The target is the circadian clock protein KaiB from Pseudomonadota.

Target sequence: MTSDAAVPIPDPGRYKLCLFVTGSTPRSARAIENMQKICDENLHGRYDLEIIDVYENPEATRDLQIIATPTLVKILPEPLRRIIGDLSDKERVLAGLNLAPVGAAHNRSK

Starting nanobody, numbered sequentially along the chain like the target: QVQLQESGGGLVQAGDSLRLSCAASGRTSSDYTLGWFRQAPGKEREFVAASGLFELIPDSVKGRFTISRNNAKNTVYLQMNSLKPEDTAVYYCVAQPRRSVIIRIGGRGYNYWGQGTQVTVSS

The predicted pose of the binder on its target:
């Protein structure tokens, strides 16, 4: 009994994120890089990110009502949110994810 | 059914380079996404690199690690340069059938995992 006291409890609060893209384009690559950076800075490993090509996944694209790419979809935690574009506007992305912006510091613009 | 066999791990000094290899066998094809995760003692598995429709390497190792593959040999490689003690971990090869551009950073959802190869970097 005591030997199991250190076993971590699963974290039910993980973000579930899907980033929909069209093919291997510079705009897709920029969205991926931006999203990874935002996740690392604000979610600290508490996320799962899938990158999905719309043409190879028509069912998921239809079910999540994706009308443009790139589009980020936050599936969990509820409610579902969609953010269209290459995710270069970090404050817009944080607002769409229901996250407070990282505090203002002189280094964050770097 | 896919089986993954890692090789190339070992003990090196800080600043050294290593090249990890992962041979995929069984029912494989060039349409698989192949990649690498690592796990340091007491930590969760961490995404290191993936090669599918895109090649993705996180900022923590960008510029030091590169991923490449030889589809004729069904083999993926992780070239690790300028190694640091922080890179000490068991490195796992991962694979999943590519039905879309699927790069999974959180570790869940990969169909196949290798047994891992230990990389130890001493200062």
């Amino acid at each position: 009994m005591t030997s199991d006291a250190a076993v971590p409890i699963p974290d039910p609060g993980r973000y579930k994120l899907c980033l929909f893209v069209t093919g291997s384009t510079p705009r897709s690559a920029r969205a991926i890089e931006n999203m990874q950076k935002i996740c690392d800075e604000n979610l600290h490993g508490r996320y799962d990110l899938e990158i999905i090509d719309v043409y190879e996944n028509p069912e998921a694209t239809r079910d999540l009502q994706i009308i443009a790419t790139p589009t980020l979809v936050k599936i969990l935690p509820e409610p579902l949110r969609r953010i269209i574009g290459d995710l270069s506007d970090k404050e817009r992305v944080l607002a769409g994810l229901n996250l407070a912006p990282v505090g203002a510091a002189h280094n964050r613009s770097k | 059914q896919v089986q993954l066999q890692e090789s190339g791990g070992g003990l090196v000094q800080a600043g050294d380079s290593l090249r990890l290899s992962c041979a995929a066998s069984g029912r494989t094809s060039s349409d698989y996404t192949l990649g690498w995760f690592r796990q340091a003692p007491g930590k969760e598995r961490e995404f290191v690199a993936a090669s599918g429709l895109f090649e993705l390497i996180p900022d923590s190792v960008k510029g030091r690690f590169t991923i490449s593959r030889n589809n004729a040999k069904n083999t993926v490689y992780l070239q690790m340069n300028s190694l640091k003690p922080e890179d000490t971990a068991v490195y796992y090869c991962v694979a999943q059938p590519r039905r879309s551009v699927i790069i999974r950073i959180g570790g869940r959802g990969y169909n196949y995992w290798g047994q891992g190869t230990q990389v130890t970097v001493s200062s």

All structures and binding effects described here are inferred by computation, and none has been observed in an experiment.

The first variant changes the binder's isoleucine 57 to histidine in CDR2 and glycine 106 to leucine in CDR3. It is expected to be a weaker binder than the starting design, which remains the reference. Ile57 originally grazes the target's Gln36, and Gly106 its Asp48. The variant has no reliable modelled pose, so neither substitution can be singled out.

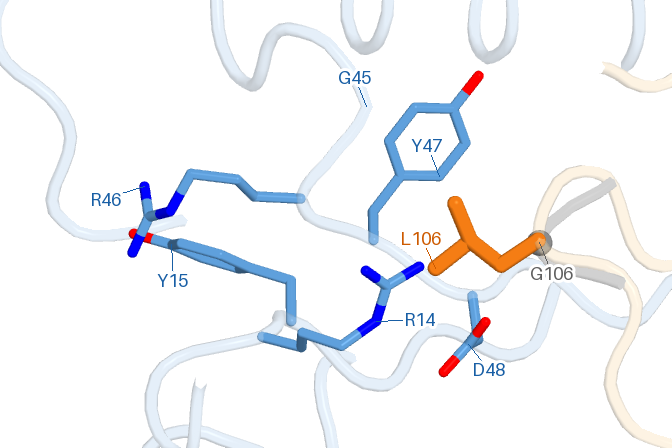
Glycine 106 to leucine is overlaid on the reference pose near target Arg14, Tyr47 and Asp48, with the old side chain gray, the new one orange and target residues blue. Here and below, any dashes link polar atoms that lie close in one sampled model; the text counts only contacts that most of the models share.

Leucine 53 to isoleucine in CDR2 comes with three CDR3 substitutions: isoleucine 102 to serine, isoleucine 103 to phenylalanine and arginine 108 to serine. The set is predicted to be harmful and is dropped. In the reference, Leu53 rests against target Gly23 and Ser24, while the other three lightly touch the target strand from Asp48 to Ile51. Reshaping both patches at once may be too disruptive, but the variant's placement is too uncertain to tell.

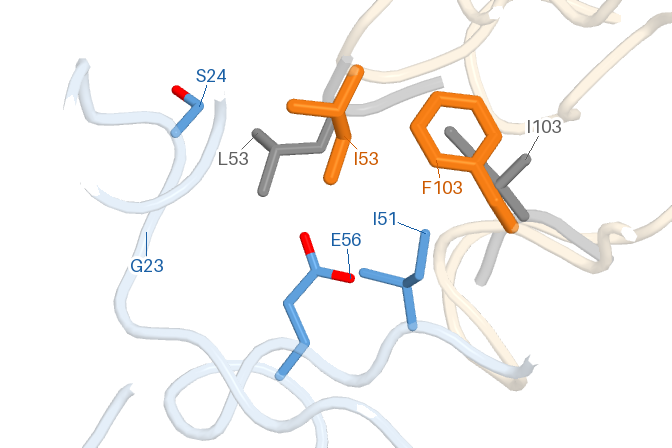
Isoleucine 103 to phenylalanine and leucine 53 to isoleucine are shown with target Gly23, Ser24, Ile51 and Glu56.

Changing serine 100 to glycine and valine 101 to arginine in CDR3 is predicted to destabilize the complex, so the reference stands. Ser100 has a backbone hydrogen bond to target Glu56, and Val101 skims target Ile51 and Ile52. A long, charged arginine may suit those nonpolar neighbours poorly, though no dependable pose supports this.

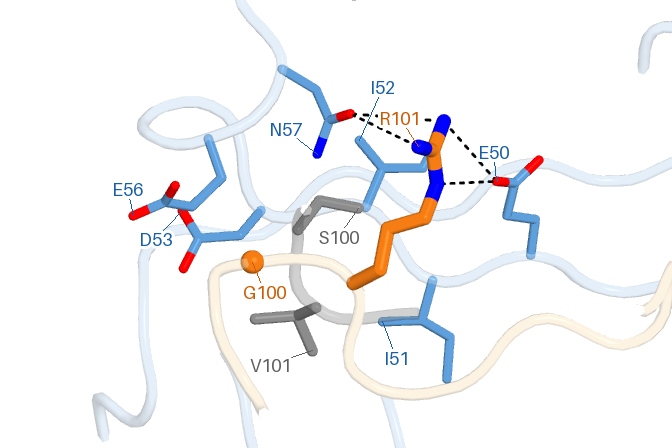
Serine 100 to glycine and valine 101 to arginine appear with target Glu50 to Asp53, Glu56 and Asn57.

The next variant combines proline 58 to leucine, serine 100 to tyrosine, glycine 106 to tyrosine and arginine 108 to tryptophan. It is inferior by the score and is set aside. Apart from Ser100's bond to target Glu56, the old residues make only faint contact, with target Gln36 or Asp48. Three new aromatic rings could crowd CDR3, but the modelling does not settle on a pose.

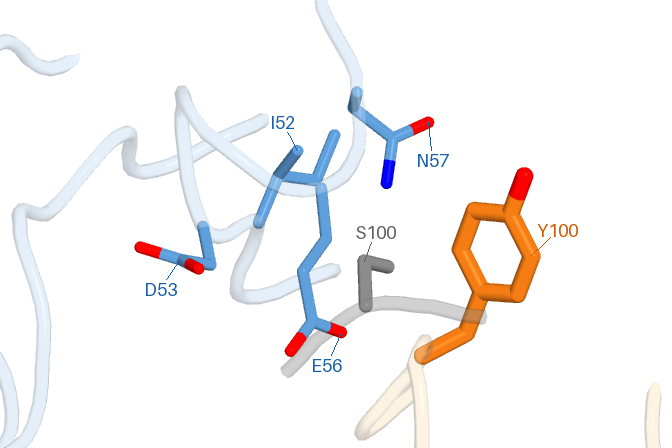
Serine 100 to tyrosine is overlaid on the reference pose beside target Ile52, Asp53, Glu56 and Asn57.

Within CDR3, isoleucine 102 to methionine, arginine 104 to asparagine, isoleucine 105 to tryptophan and glycine 106 to phenylalanine are together predicted to be harmless, with no real gain, and the reference is unchanged. Met102 now packs against target Glu50, while Asn104 trades the arginine's salt bridge with Glu50 for packing on target Asp48. Trp105 gives up contact with target Tyr47, Phe106 only brushes target Arg14, and the binder's Phe54 leaves target Gly23. Gains and losses may cancel.

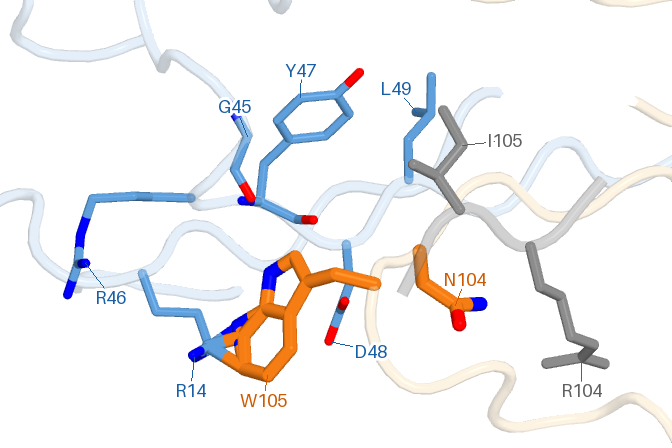
Isoleucine 105 to tryptophan and arginine 104 to asparagine are drawn near target Tyr47, Asp48 and Leu49, with the old binder overlaid on the new pose.

With glycine 107 to proline and arginine 108 to tyrosine, the nanobody is expected to be a stronger binder, and this variant becomes the reference. Gly107 has no stable contact and Arg108 just reaches target Asp48, whereas both new residues lightly touch target Arg14 and Asp48. Larger changes occur elsewhere: binder Leu56 packs against target Gln36, Arg98 forms a salt bridge with target Glu56, and the Ser100 backbone bonds to target Asn57. Proline may stiffen the loop, and tyrosine removes a positive charge near Arg14, but their contributions cannot be separated.

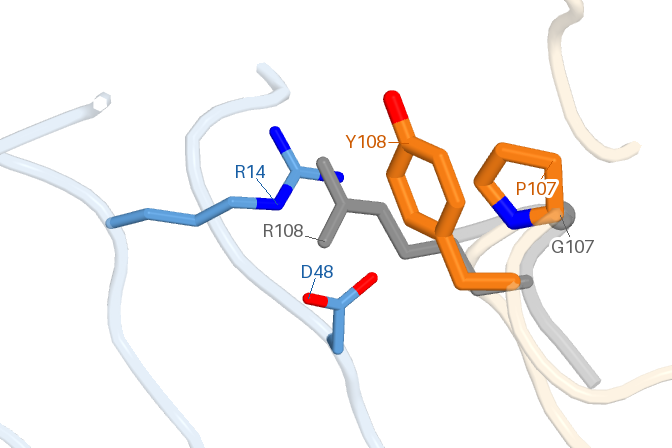
Arginine 108 to tyrosine and glycine 107 to proline are shown with target Arg14 and Asp48.

Leucine 56 to phenylalanine, aspartate 59 to lysine, arginine 104 to threonine and tyrosine 108 to glutamate are jointly predicted to be very harmful and are not kept. No credible pose remains. Lysine could relieve the repulsion between Asp59 and target Asp40. However, the set also alters Leu56's fit against the target helix at Ile32 and Gln36, removes the salt bridge to target Glu50 and puts an acid near target Asp48.

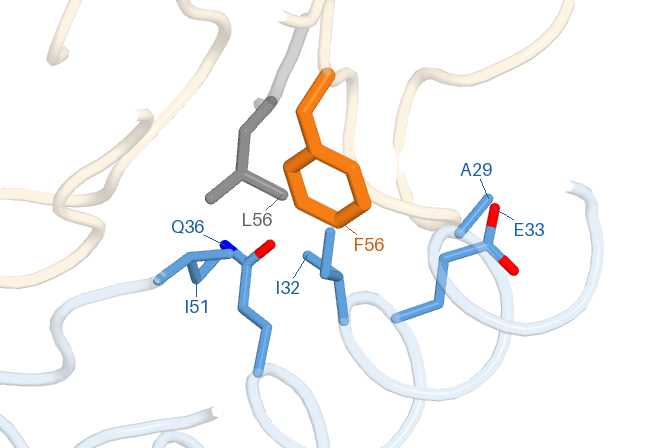
Leucine 56 to phenylalanine is shown with target Ala29, Ile32, Glu33, Gln36 and Ile51.

Another variant carries threonine 28 to isoleucine in CDR1, leucine 53 to serine and glutamate 55 to proline in CDR2, and serine 100 to glycine in CDR3. It is superior by the score, and all four pass into the reference. The contacts do not explain why. Binder positions 28 and 55 stay off the target, Ser53 keeps only a light touch on target Ser24, and Gly100 merely skirts target Ile52, Glu56 and Asn57. Even the Arg104 salt bridge is lost. Altered loop shape is one possible cause.

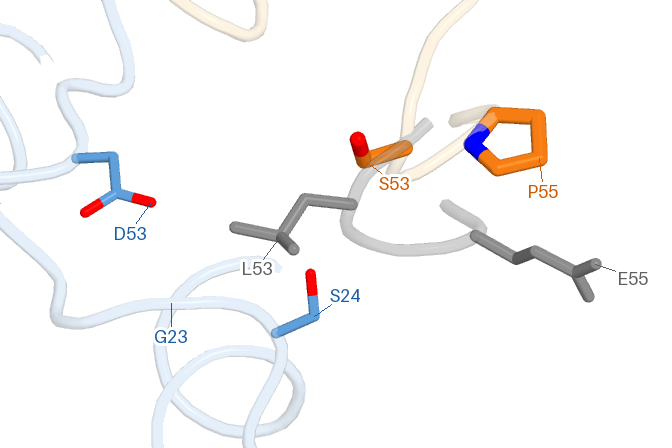
Leucine 53 to serine and glutamate 55 to proline appear with target Gly23, Ser24 and Asp53.

Pairing phenylalanine 54 to lysine with arginine 99 to isoleucine is predicted to destabilize the complex severely, and the pair is discarded. Phe54 lies against target Ser24, Ala29 and Ile32, while Arg99 hardly reaches target Asn57. The variant cannot be placed with confidence, plausibly because a charged chain replaces a ring on a largely nonpolar patch.

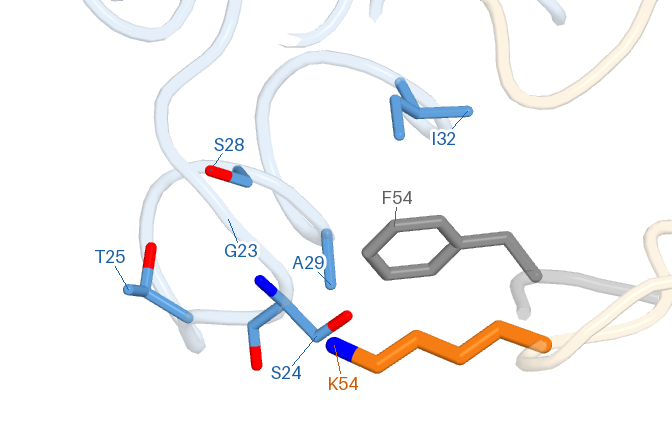
Phenylalanine 54 to lysine is overlaid on the reference pose near target Ser24, Ala29 and Ile32.

Phenylalanine 54 to aspartate, leucine 56 to isoleucine, isoleucine 57 to valine and glycine 106 to leucine give what is expected to be a much weaker binder, leaving the reference in place. In that design Phe54 and Leu56 both cover target Ile32, while Ile57 and Gly106 make only glancing contacts. A charge at binder position 54 again accompanies an unresolved pose, although the other substitutions may share the cost.

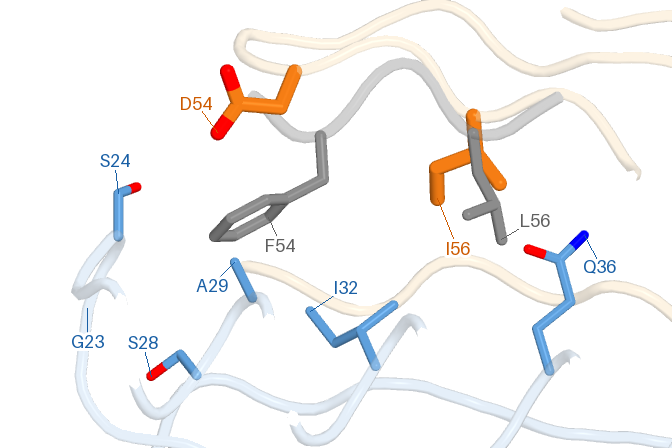
Phenylalanine 54 to aspartate and leucine 56 to isoleucine are overlaid on the reference pose near target Ser24, Ala29, Ile32 and Gln36.

The variant with arginine 98 to tyrosine and glycine 106 to lysine is far inferior by the score and goes no further. Tyrosine cannot replace Arg98's salt bridge with target Glu56, and lysine adds bulk and charge where Gly106 skims target Tyr47 to Leu49. Either could matter, and there is no trustworthy pose to distinguish them.

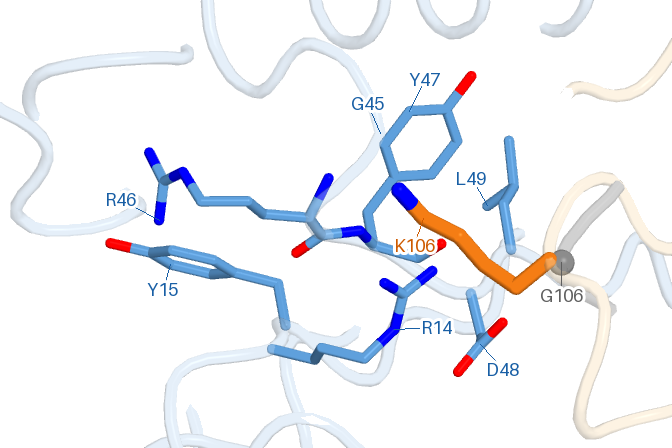
Glycine 106 to lysine is overlaid on the reference pose beside target Arg14, Tyr47, Asp48 and Leu49.

Threonine 33 to serine in CDR1 and glycine 100 to serine in CDR3 are predicted to be very harmful together, so neither is retained. Thr33 has no lasting target contact, Gly100 sits loosely by target Ile52, Glu56 and Asn57, and earlier references accommodate Ser100. These contacts leave the loss of a well-defined pose unexplained.

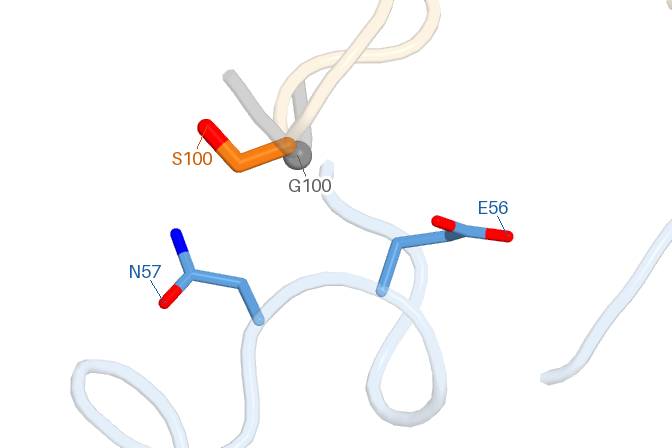
Glycine 100 to serine is shown with target Glu56 and Asn57.

Next come proline 58 to glutamine, arginine 99 to aspartate, arginine 104 to lysine and tyrosine 108 to phenylalanine. The combination is predicted to destabilize the complex greatly and is rejected. The first three positions have only marginal contacts, but Tyr108 by now packs against target Pro8, Ile9, Pro10, Arg14 and Asp48 and hydrogen-bonds to the Ile9 backbone. Losing its hydroxyl may hurt, as may an acid near target Glu56, but the new pose is indeterminate.

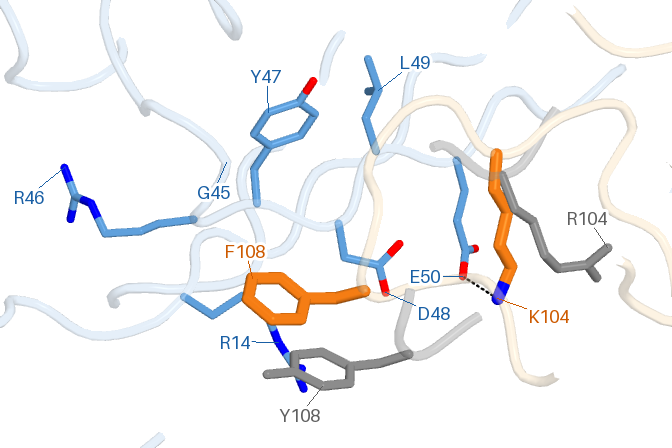
Tyrosine 108 to phenylalanine and arginine 104 to lysine appear with target Arg14 and Tyr47 to Glu50.

Changing phenylalanine 54 to tryptophan and isoleucine 105 to leucine is predicted to be helpful, and both join the reference. The pose shifts. Trp54 keeps target Ser24 and Ile32, leaves Ala29, and extends to Val21, Gly23 and Asp53, suggesting that the broader ring covers this patch better. Leu105 retains the backbone hydrogen bond with target Leu49 and moves its packing from Tyr47 and Leu49 to Leu49 and Ile51. Binder Arg104 regains its salt bridge to target Glu50, while Pro107 meets target Gly45 and framework Glu44 meets target His44. The credit belongs to the pair.

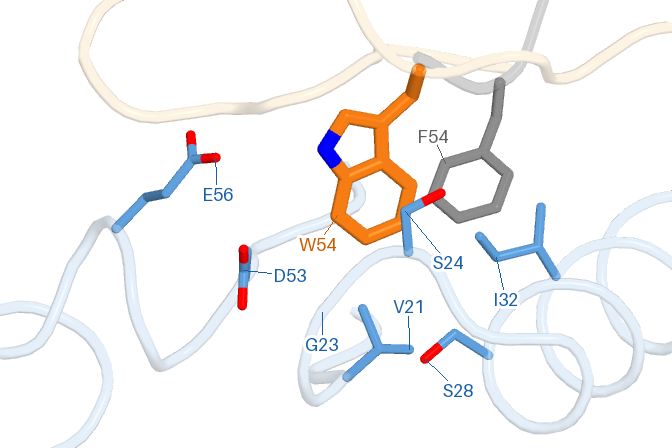
Phenylalanine 54 to tryptophan is shown with target Val21, Gly23, Ser24, Ile32 and Asp53.

With glycine 106 to phenylalanine and tyrosine 108 to aspartate, the design is expected to be a far weaker binder, and the reference holds. Phe106 does pack along target Asp48 to Glu50. Asp108, however, loses the tyrosine's packing on target Arg14, Arg46, Tyr47 and Asp48 and its backbone bond with Tyr47. The contacts with target His44 and Gly45 also go, as does that of Trp54 with target Asp53. Since Phe106 appears in an earlier neutral variant, the aspartate is the likelier cause.

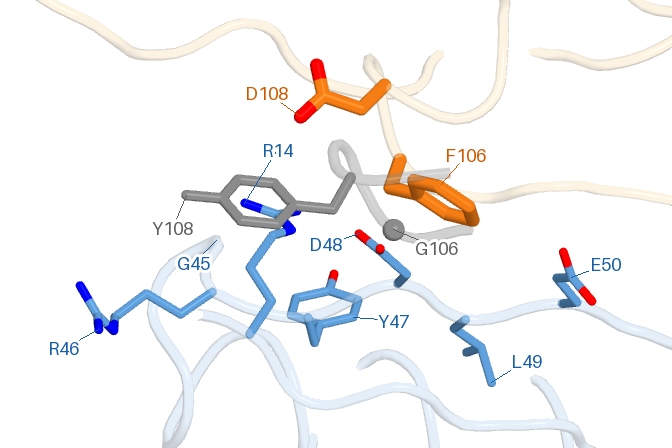
Tyrosine 108 to aspartate and glycine 106 to phenylalanine are drawn with target Arg14 and Gly45 to Glu50.

Tryptophan 54 to serine, proline 58 to alanine, leucine 105 to valine and tyrosine 108 to glycine yield a variant that is markedly inferior by the score and is not adopted. Ser54 loses steady target contact, and Gly108 has only a backbone bond to target Asp48. Val105 still pairs with target Leu49, and Ala58 still grazes target Gln36. Binder Leu56 and Ile57 gain contacts with Gln36, but those to target His44, Glu56 and Asn57 weaken. Removing both aromatic side chains probably accounts for much of the decline.

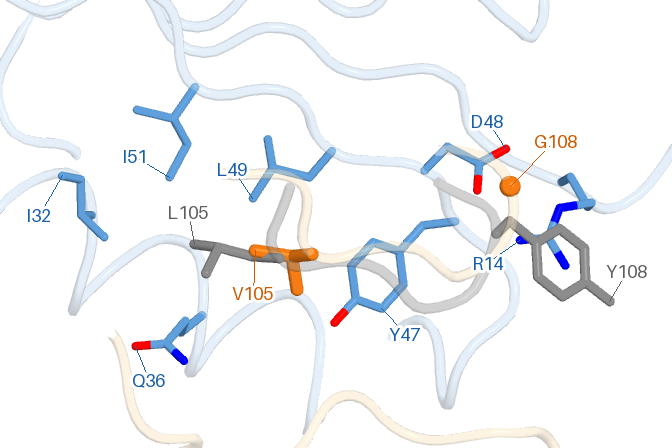
Leucine 105 to valine and tyrosine 108 to glycine appear with target Arg14, Tyr47, Asp48, Leu49 and Ile51.

The best design overall carries Ile28, Ser53, Trp54, Pro55, Gly100, Leu105, Pro107 and Tyr108. It is far superior to the start by the score, though its predicted interface is only moderately confident.

Final sequence: QVQLQESGGGLVQAGDSLRLSCAASGRISSDYTLGWFRQAPGKEREFVAASGSWPLIPDSVKGRFTISRNNAKNTVYLQMNSLKPEDTAVYYCVAQPRRGVIIRLGPYGYNYWGQGTQVTVSS

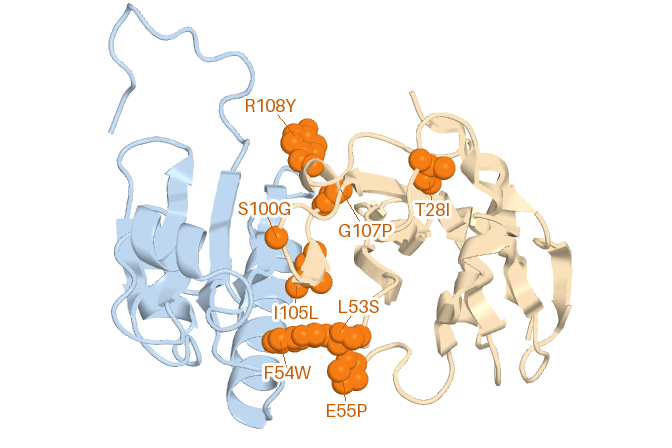
The whole final complex is shown with the target pale blue, the binder pale orange and the side chains that differ from the start as orange spheres.

Against KaiB, the predictions favor a CDR3 that runs along the exposed target strand. Binder Ile102 and Ile103 pair through their backbones with target Ile51, Leu105 with Leu49, and Tyr108 with Tyr47. Aliphatic side chains suit binder positions 102, 103 and 105, and Pro107 followed by an aromatic Tyr108 covers the region around target Arg14 and Gly45 to Asp48. Arg104 complements target Glu50, although that salt bridge seems dispensable. In CDR2, the predictions favor a large aromatic at position 54 over target Val21, Gly23, Ser24 and Ile32, with Leu56 also on Ile32.

They disfavor variants with a charged or small residue at binder position 54, or an acidic or small one at 108, and no replacement for Gly106 appears in an improved design. Because every variant combines substitutions, these preferences for single positions remain inferences.